Designing a minibinder for a Nocardia TIR domain-containing protein

The target is a TIR domain-containing protein from Nocardia.

Target sequence: MTKIFLSYRITDSAYAVREISKRMAERIGRDNVFRDDDSLELGSSYARRIRREVEQCDLLVAVIGPHWLDADEHGRRRLDDDRDWVRYEIRTAYERATPVIPVLLDDTELPAVAELPADIRTLGRSQYWRIRQRTMDSDIGDLIARLLPEPEPGTAPPAGHTQVNRADRGSTTATNNGGTQNISIGRDHRGRR

Starting binder: ETYKEKAIKYLKTKMGLSDKEVEELFSYYYKKFSNISFTEEDFYRYIYYYLIYIQEQKEEKKQ

The predicted pose of the binder on its target:
């Protein structure tokens, strides 16, 4: 089963992160989505826990919103501190050859290589996905479809019932058996040409 | 040029791998990423930029 580490800054959109986490958990199970909201937790045991969780994951999803590069309350950019937890999470994934997948919120740009510390700067070269608030459900669905294996048949009761109107339409479009050709009933086509 | 071609070229010219060693490396990453639904393009793109990252980290440690 695919295991995901969700990396994000608390100052970015909590709603988007919560929806992404929920939809991934529906696909791969709650125990396989790690999301740590304790960015204020301190101590060396926390660092060892994060290292273990990253090491056990198949991929790290880095949710990047408009405040991801912002400075802390002292006017220093958090990303420039080598003790920054988001930086630590991403660096640890790279050290383990774990794929890092940037997910950009709305109009957020992927950080340029020059804006990133050396230990994580390849993030600026990554293929990325975008989730916009306006189309959030479909954007998350596309991300999940692109990255995660399909669930086993008959094992995934739909917790959220993400049935879209498209599913209903898809089941009714099997064949236009030429019945639509009322408009082609034009006299000229029965004649041989 | 495809990302597969870029990765092969980088492995052979920058890292000096033989054809057999290139195949073994791709087989290793195919197995490692078996729980992710990468397209072929995504797979080779990831490997290509990861190889660049490794080389850059080695060069920085020499400084």
């Amino acid at each position: 089963m695919t295991k995901i580490f969700l990396s994000y800054r608390i100052t970015d959109s909590a709603y988007a992160v919560r929806e992404i986490s929920k939809r991934m958990a529906e696909r791969i199970g709650r125990d396989n989505v790690f999301r740590d909201d304790d960015s204020l937790e301190l101590g060396s045991s926390y660092a060892r826990r994060i290292r273990r969780e990253v090491e056990q994951c198949d991929l790290l999803v880095a949710v990047i919103g408009p405040h991801w590069l912002d400075a802390d309350e002292h006017g220093r950019r958090r990303l420039d501190d080598d003790r920054d937890w988001v930086r630590y999470e991403i660096r640890t994934a790279y050290e383990r050859a774990t794929p890092v997948i940037p997910v950009l919120l709305d109009d957020t740009e992927l950080p340029a290589v020059a804006e990133l510390p050396a230990d994580i700067r390849t993030l600026g070269r990554s293929q990325y996905w975008r989730i916009r608030q306006r189309t959030m459900d479909s954007d998350i669905g596309d991300l999940i479809a692109r990255l995660l294996p399909e669930p086993e048949p008959g094992t995934a009761p739909p917790a959220g019932h993400t049935q879209v109107n498209r599913a209903d339409r898809g089941s009714t479009t099997a064949t236009n058996n030429g019945g639509t050709q009322n408009i082609s009933i034009g006299r000229d086509h029965r004649g041989r040409r | 040029e495809t990302y597969k071609e870029k990765a092969i070229k980088y492995l052979k010219t920058k890292m000096g791998l033989s054809d057999k060693e290139v195949e073994e490396l791709f087989s290793y990453y195919y197995k490692k990423f078996s729980n992710i639904s990468f397209t072929e393009e995504d797979f080779y793109r990831y490997i290509y930029y990861y190889l660049i990252y490794i080389q850059e980290q080695k060069e920085e440690k020499k400084q």

All structures here are modeled rather than measured, so every effect on binding is a prediction.

Round 1. The binder receives p.Asn35Gly and p.Glu60Lys. Asn35, in a loop, packs against and hydrogen-bonds to target Thr2 and Asp58, while Glu60, in helix 3, forms a salt bridge with target Arg121. Introduce both mutations and predicted binding declines, so the starting design remains the parent, the design to beat. The variant has no reliable placement on the target. Glycine has no side chain to pack, and lysine would face a like charge; either could be responsible.

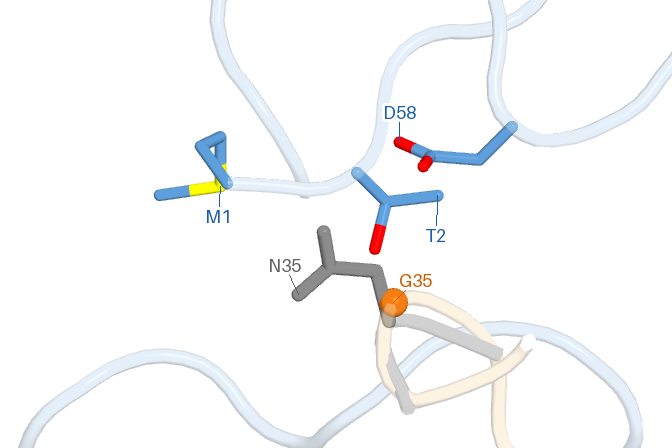
The p.Asn35Gly site near target Met1, Thr2 and Asp58, with the old side chain gray, the new residue orange and target residues blue. Each close-up shows one of several predicted models, with close polar atoms joined by dashes; only those that persist from model to model count as bonds in the text.

Round 2. The mutation p.Glu56Pro replaces a helix 3 glutamate that forms a salt bridge with target Arg125. For this binder, it is predicted to hinder binding and is dropped. No dependable binding arrangement emerges. Losing the charge pair is a likely cost, and proline may also distort the helix.

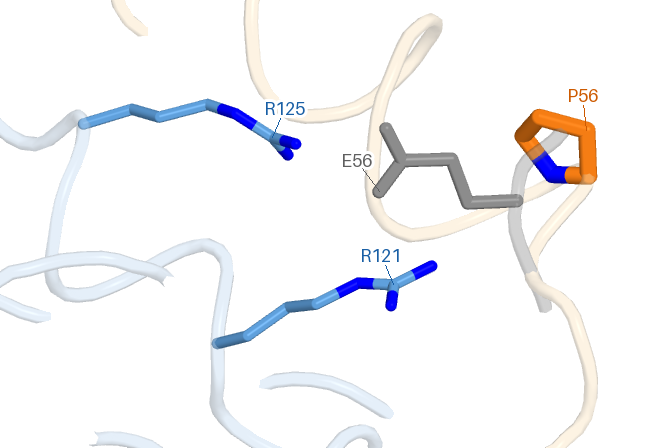
The p.Glu56Pro site with target Arg121 and Arg125.

Round 3. In helix 2, p.Tyr29Asn replaces a tyrosine that only grazes target Ala97. From what the model says, this likely diminishes binding, and the parent stays. The variant's position on the target is uncertain. So faint a contact hardly explains the result; the ring may instead support the binder's own fold.

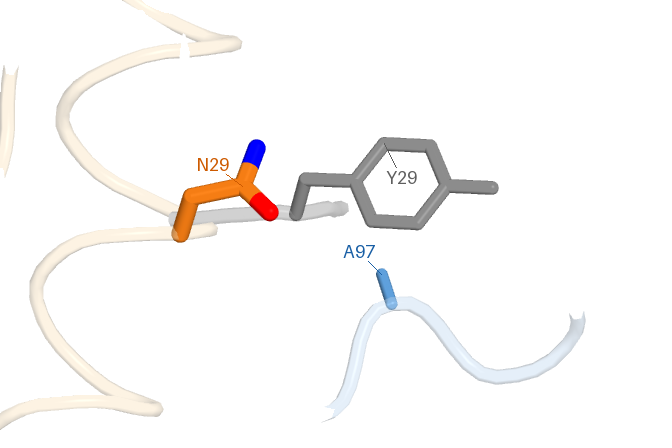
The p.Tyr29Asn site with target Ala97.

Round 4. Here p.Ser37Phe accompanies p.Gln57Trp. Ser37, in the loop, makes a backbone-to-backbone hydrogen bond with target Leu147 and rests against Leu147 and Leu148. Gln57, in helix 3, hydrogen-bonds to the backbone of target Ala118. The predicted outcome is a less stable complex, and neither mutation is kept. The model cannot place the variant with confidence. Large rings may crowd sites suited to smaller polar groups, but their effects cannot be separated here.

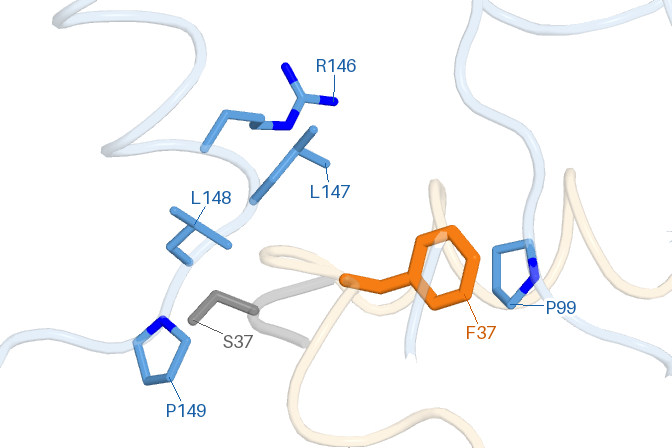
The p.Ser37Phe site with target Pro99 and Arg146 through Pro149.

Round 5. The mutation p.Ser37Asn changes the same serine beside target Leu147 and Leu148. In this variant, the binder's predicted hold on the target is stronger, and it becomes the parent. Asn37 keeps the serine's contacts and adds a hydrogen bond to the backbone of target Ala145. Its amide probably offers extra reach without much bulk.

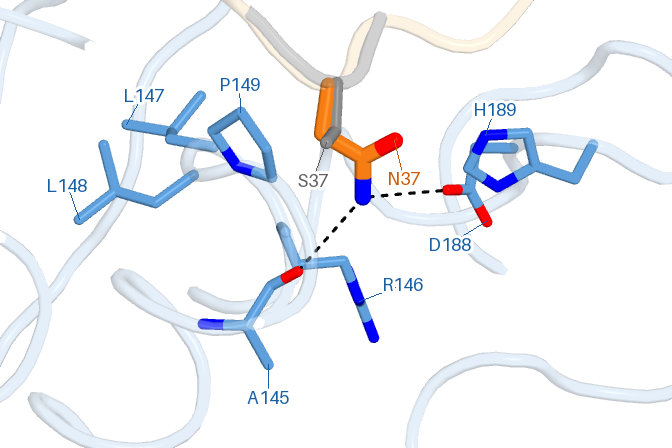
The p.Ser37Asn site with target Ala145 through Pro149, Asp188 and His189.

Round 6. The mutation p.Glu24Lys reverses a charge in helix 2, at a position with no lasting target contact. Its predicted effect on binding is essentially nil, so the parent is retained. Lys24 also makes no lasting contact, which probably explains the tolerance. The binder shifts and loses a hydrogen bond from its Asp42 to target Gln127, at no evident cost.

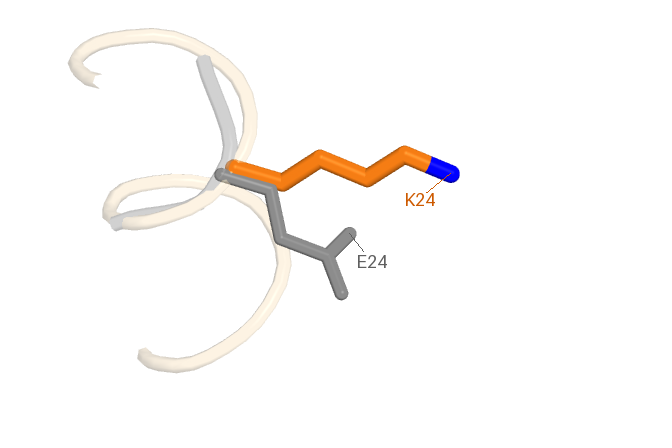
The p.Glu24Lys site, with no target residue close enough to be drawn.

Round 7. In helix 2, Lys32 hydrogen-bonds to the backbone of target Arg96 and leans on Ala97. Introduce p.Lys32Arg and predicted binding stays about the same, so lysine remains. The binder repositions, and Arg32 hydrogen-bonds to the backbones of both residues, giving up the Ala97 packing. Either long, basic side chain seems able to serve these backbone carbonyls.

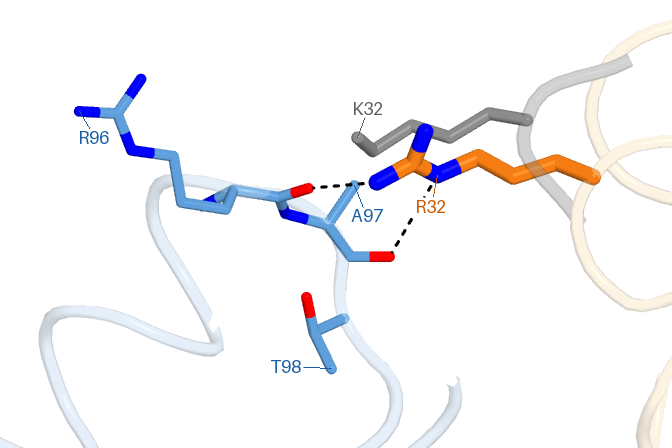
The p.Lys32Arg site with target Arg96, Ala97 and Thr98.

Round 8. Helix 3 receives p.Glu40Gln and p.Glu56Ile. Glu40 has no stable target contact, while Glu56 pairs with target Arg125. For this binder, the combination is expected to hinder binding and is set aside. The modeled placement is unreliable. As in round 2, losing the salt bridge is a plausible cause, although Gln40 could contribute.

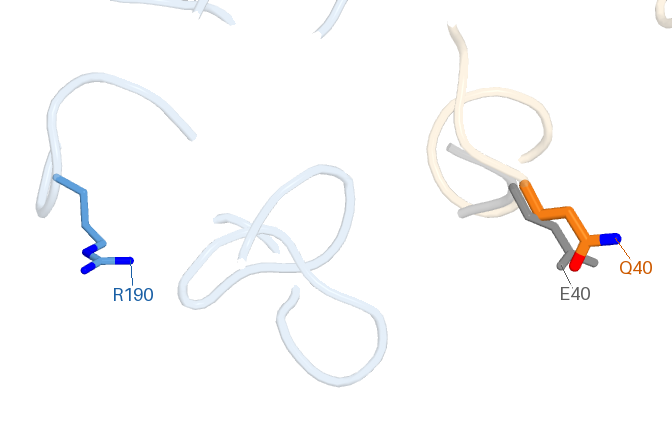
The p.Glu40Gln site with target Arg190.

Round 9. The mutation p.Tyr46His alters a helix 3 residue that packs against target Pro99 and hydrogen-bonds to the backbones of Thr98 and Val100. From what the model says, it likely has little effect on binding, and the parent is unchanged. His46 keeps only the Pro99 packing. As the binder shifts, its Asn35 and Asp42 lose hydrogen bonds to target Asp58 and Gln127, and its Phe38 leaves target Ile101. The contacts do not explain why these losses cost so little.

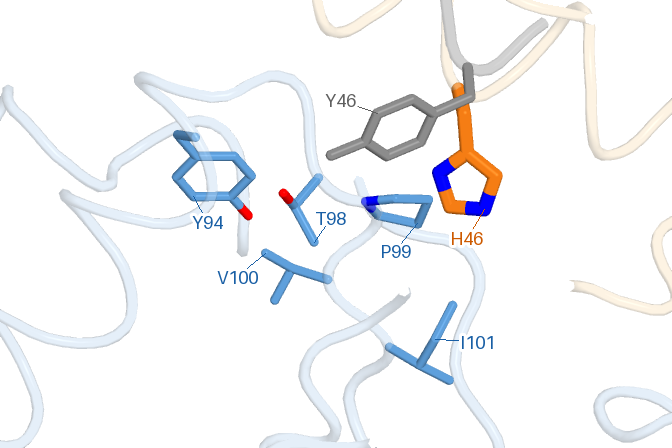
The p.Tyr46His site with target Tyr94 and Thr98 through Ile101.

Round 10. The mutation p.Asn37Phe replaces the loop residue that contacts target Ala145, Leu147 and Leu148. The computed outcome is a destabilized complex, so asparagine stays. No convincing placement is found. With phenylalanine now tested alone, the inference is firmer: this site seems to prefer a compact polar side chain, despite the neighboring leucines.

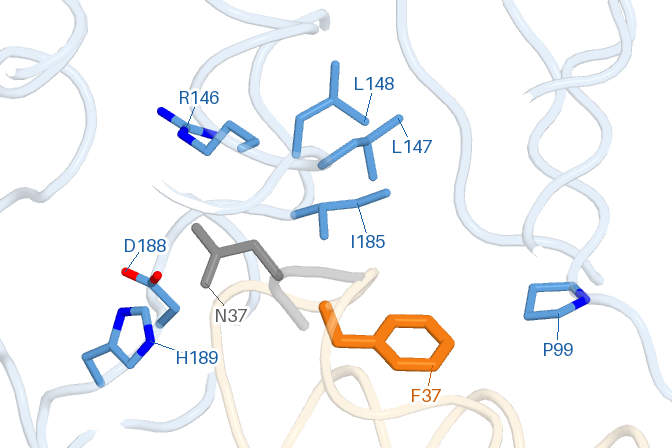
The p.Asn37Phe site with target Pro99, Arg146, Leu147, Leu148 and His189.

Round 11. In helix 3, p.Tyr53Lys replaces a ring that lies against target Tyr94 and Thr122 and hydrogen-bonds to the backbone of Asp119. In this variant, the predicted hold is far weaker, and the mutation is discarded. The model settles on no trustworthy arrangement. A flexible, charged chain probably cannot replace tyrosine's broad packing face and well-placed hydroxyl.

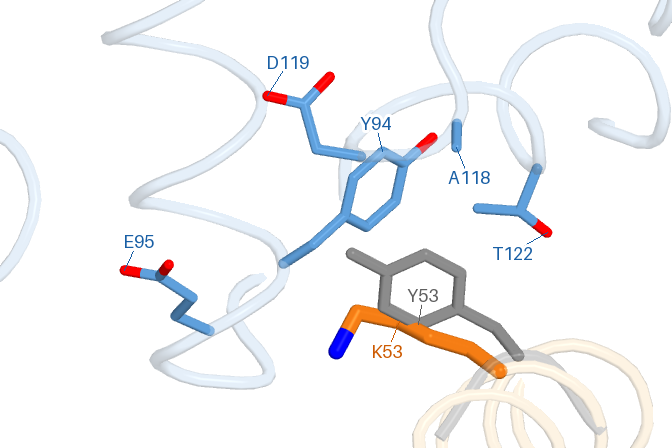
The p.Tyr53Lys site with target Tyr94, Glu95, Ala118, Asp119 and Thr122.

Round 12. The binder receives p.Asn35His and p.Tyr46Leu. Asn35 contacts target Thr2 and Asp58, while Tyr46 contacts target Thr98, Pro99 and Val100. The predicted effect on binding is unfavorable, and the parent stands. His35 loses the Asp58 hydrogen bond, Leu46 keeps only the Pro99 packing, and binder Tyr50 stops packing against target Tyr94 as the binder moves. Round 9 tolerated similar hydrogen-bond losses, so poorer packing may matter more, though neither mutation is isolated.

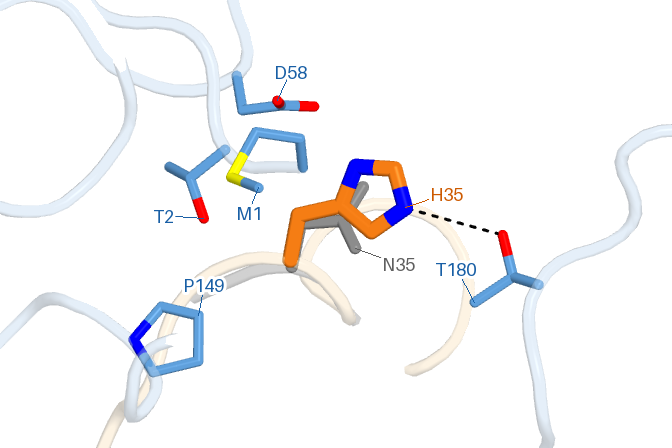
The p.Asn35His site with target Met1, Thr2, Asp58, Pro149 and Thr180.

Round 13. Now p.Asn35Asp joins p.Tyr49Leu. Asn35 hydrogen-bonds to target Thr2 and Asp58, and Tyr49, in helix 3, lies against target Arg125. Introduce the pair and modeled binding declines, so neither is carried forward. Where the variant sits is unclear. Asp35 may be repelled by target Asp58, and leucine lacks a flat ring to lay against arginine; either could account for the decline.

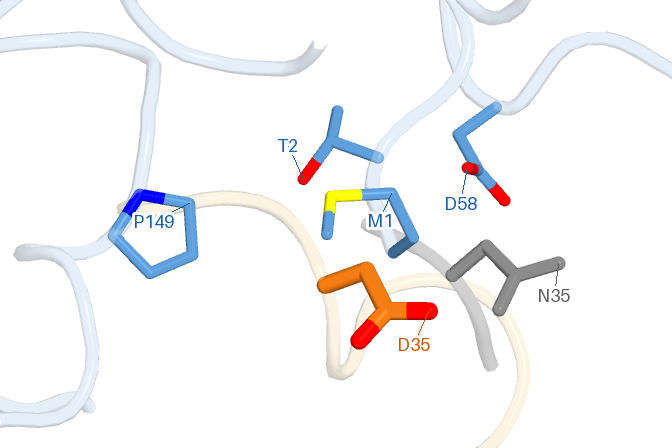
The p.Asn35Asp site with target Met1, Thr2, Asp58 and Pro149.

Round 14. The mutation p.Asn35Lys alone replaces the asparagine beside target Thr2 and Asp58. For this binder, it is predicted to help binding greatly, and the variant becomes the parent. Lys35 keeps the backbone hydrogen bond to Thr2 and packs against both residues, but loses the Asp58 hydrogen bond. The binder shifts, and its Tyr46 releases the backbone of target Thr98. These contacts do not explain the gain. A positive charge near Asp58 may help, which would fit round 13, although no salt bridge appears.

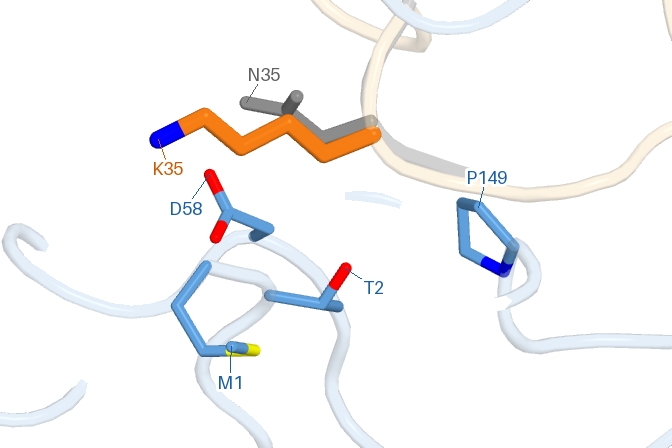
The p.Asn35Lys site with target Met1, Thr2, Asp58 and Pro149.

Round 15. The mutations are p.Tyr28Trp in helix 2 and p.Asp42Gln in helix 3. Tyr28 has no persistent target contact, and Asp42 now only brushes target Gln127. From what the model says, the pair likely enhances binding, and both enter the parent. Trp28 packs against target Ala97 and Gln42 against Gln127, while a shift costs binder Asn37 its bond to target Ala145. The larger side chains plausibly close gaps, but neither can be credited alone.

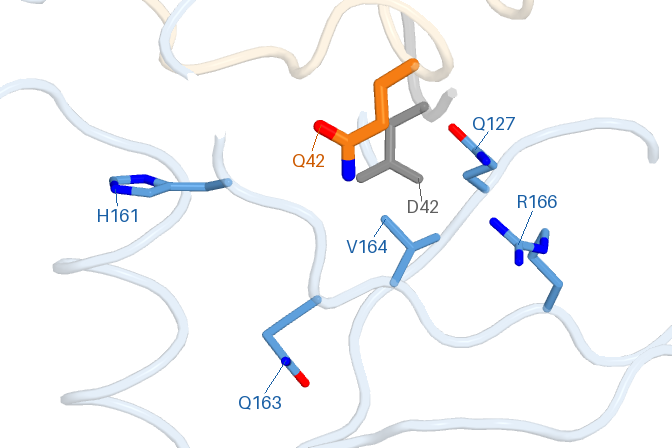
The p.Asp42Gln site with target Gln127, His161, Gln163, Val164 and Arg166.

Round 16. The binder receives p.Phe38Met and p.Tyr46Phe. Phe38, in the loop, packs against target Ile101; Tyr46 rests on target Pro99 and hydrogen-bonds to the backbone of Val100. The predicted outcome is a much less stable complex, and the parent is kept. The binder moves, and Met38 trades Ile101 for a backbone hydrogen bond to target Asn182. Phe46 retains Pro99 but has no hydroxyl for Val100. Round 9 tolerated losing both the Ile101 and Val100 contacts, in an earlier parent, so those losses alone may not explain the drop.

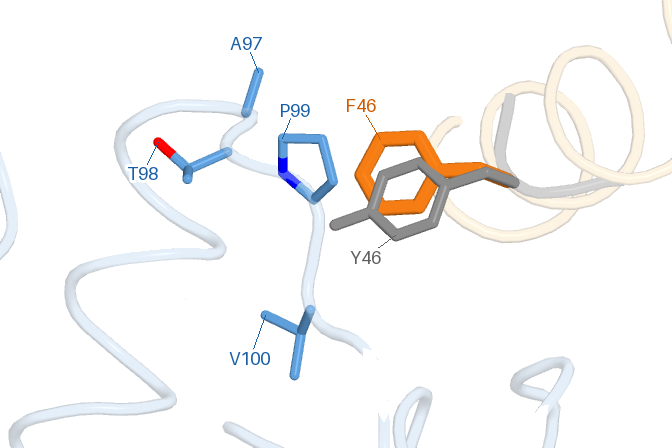
The p.Tyr46Phe site with target Ala97 through Val100.

The best design is the round 15 variant, carrying p.Tyr28Trp, p.Asn35Lys, p.Ser37Asn and p.Asp42Gln. Its interface is modeled with confidence, and it is predicted to bind far better than the starting binder.

Final binder: ETYKEKAIKYLKTKMGLSDKEVEELFSWYYKKFSKINFTEEQFYRYIYYYLIYIQEQKEEKKQ

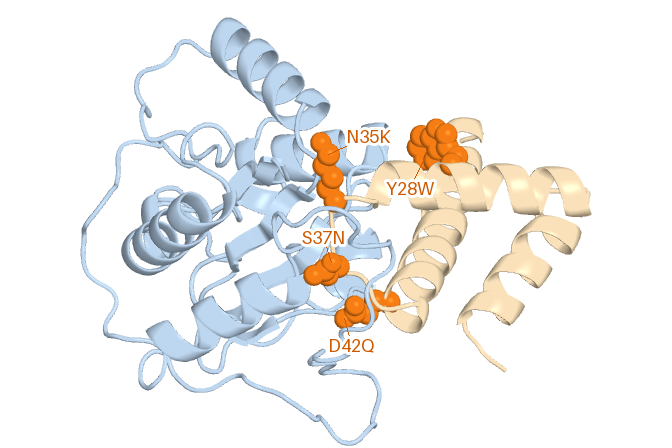
The final complex, with the target pale blue, the binder pale orange and side chains that differ from the start as orange spheres.

For this target, the predictions favor aromatic packing combined with hydrogen bonds to exposed backbone. In helix 3, they favor binder Tyr53 against target Tyr94, Asp119 and Thr122, and an acidic residue at 56 facing target Arg125. Binder Tyr49, Tyr50 and Gln57 extend this surface without having been tested alone. Binder Phe33, Ile36 and Tyr46 cover target Pro99, with histidine tolerated at 46, and binder Phe38 meets target Ile101.

In the loop, the predictions favor lysine at binder position 35, near target Asp58, and asparagine at 37, beside target Leu147. Lysine or arginine suits position 32, and Trp28 and Gln42 are favored as a pair. They disfavor lysine at 53, proline at 56, phenylalanine at 37, asparagine at 29, and methionine at 38 combined with phenylalanine at 46. An acidic residue at 35 and a basic one at 60 also look risky, though each was tested only alongside another mutation.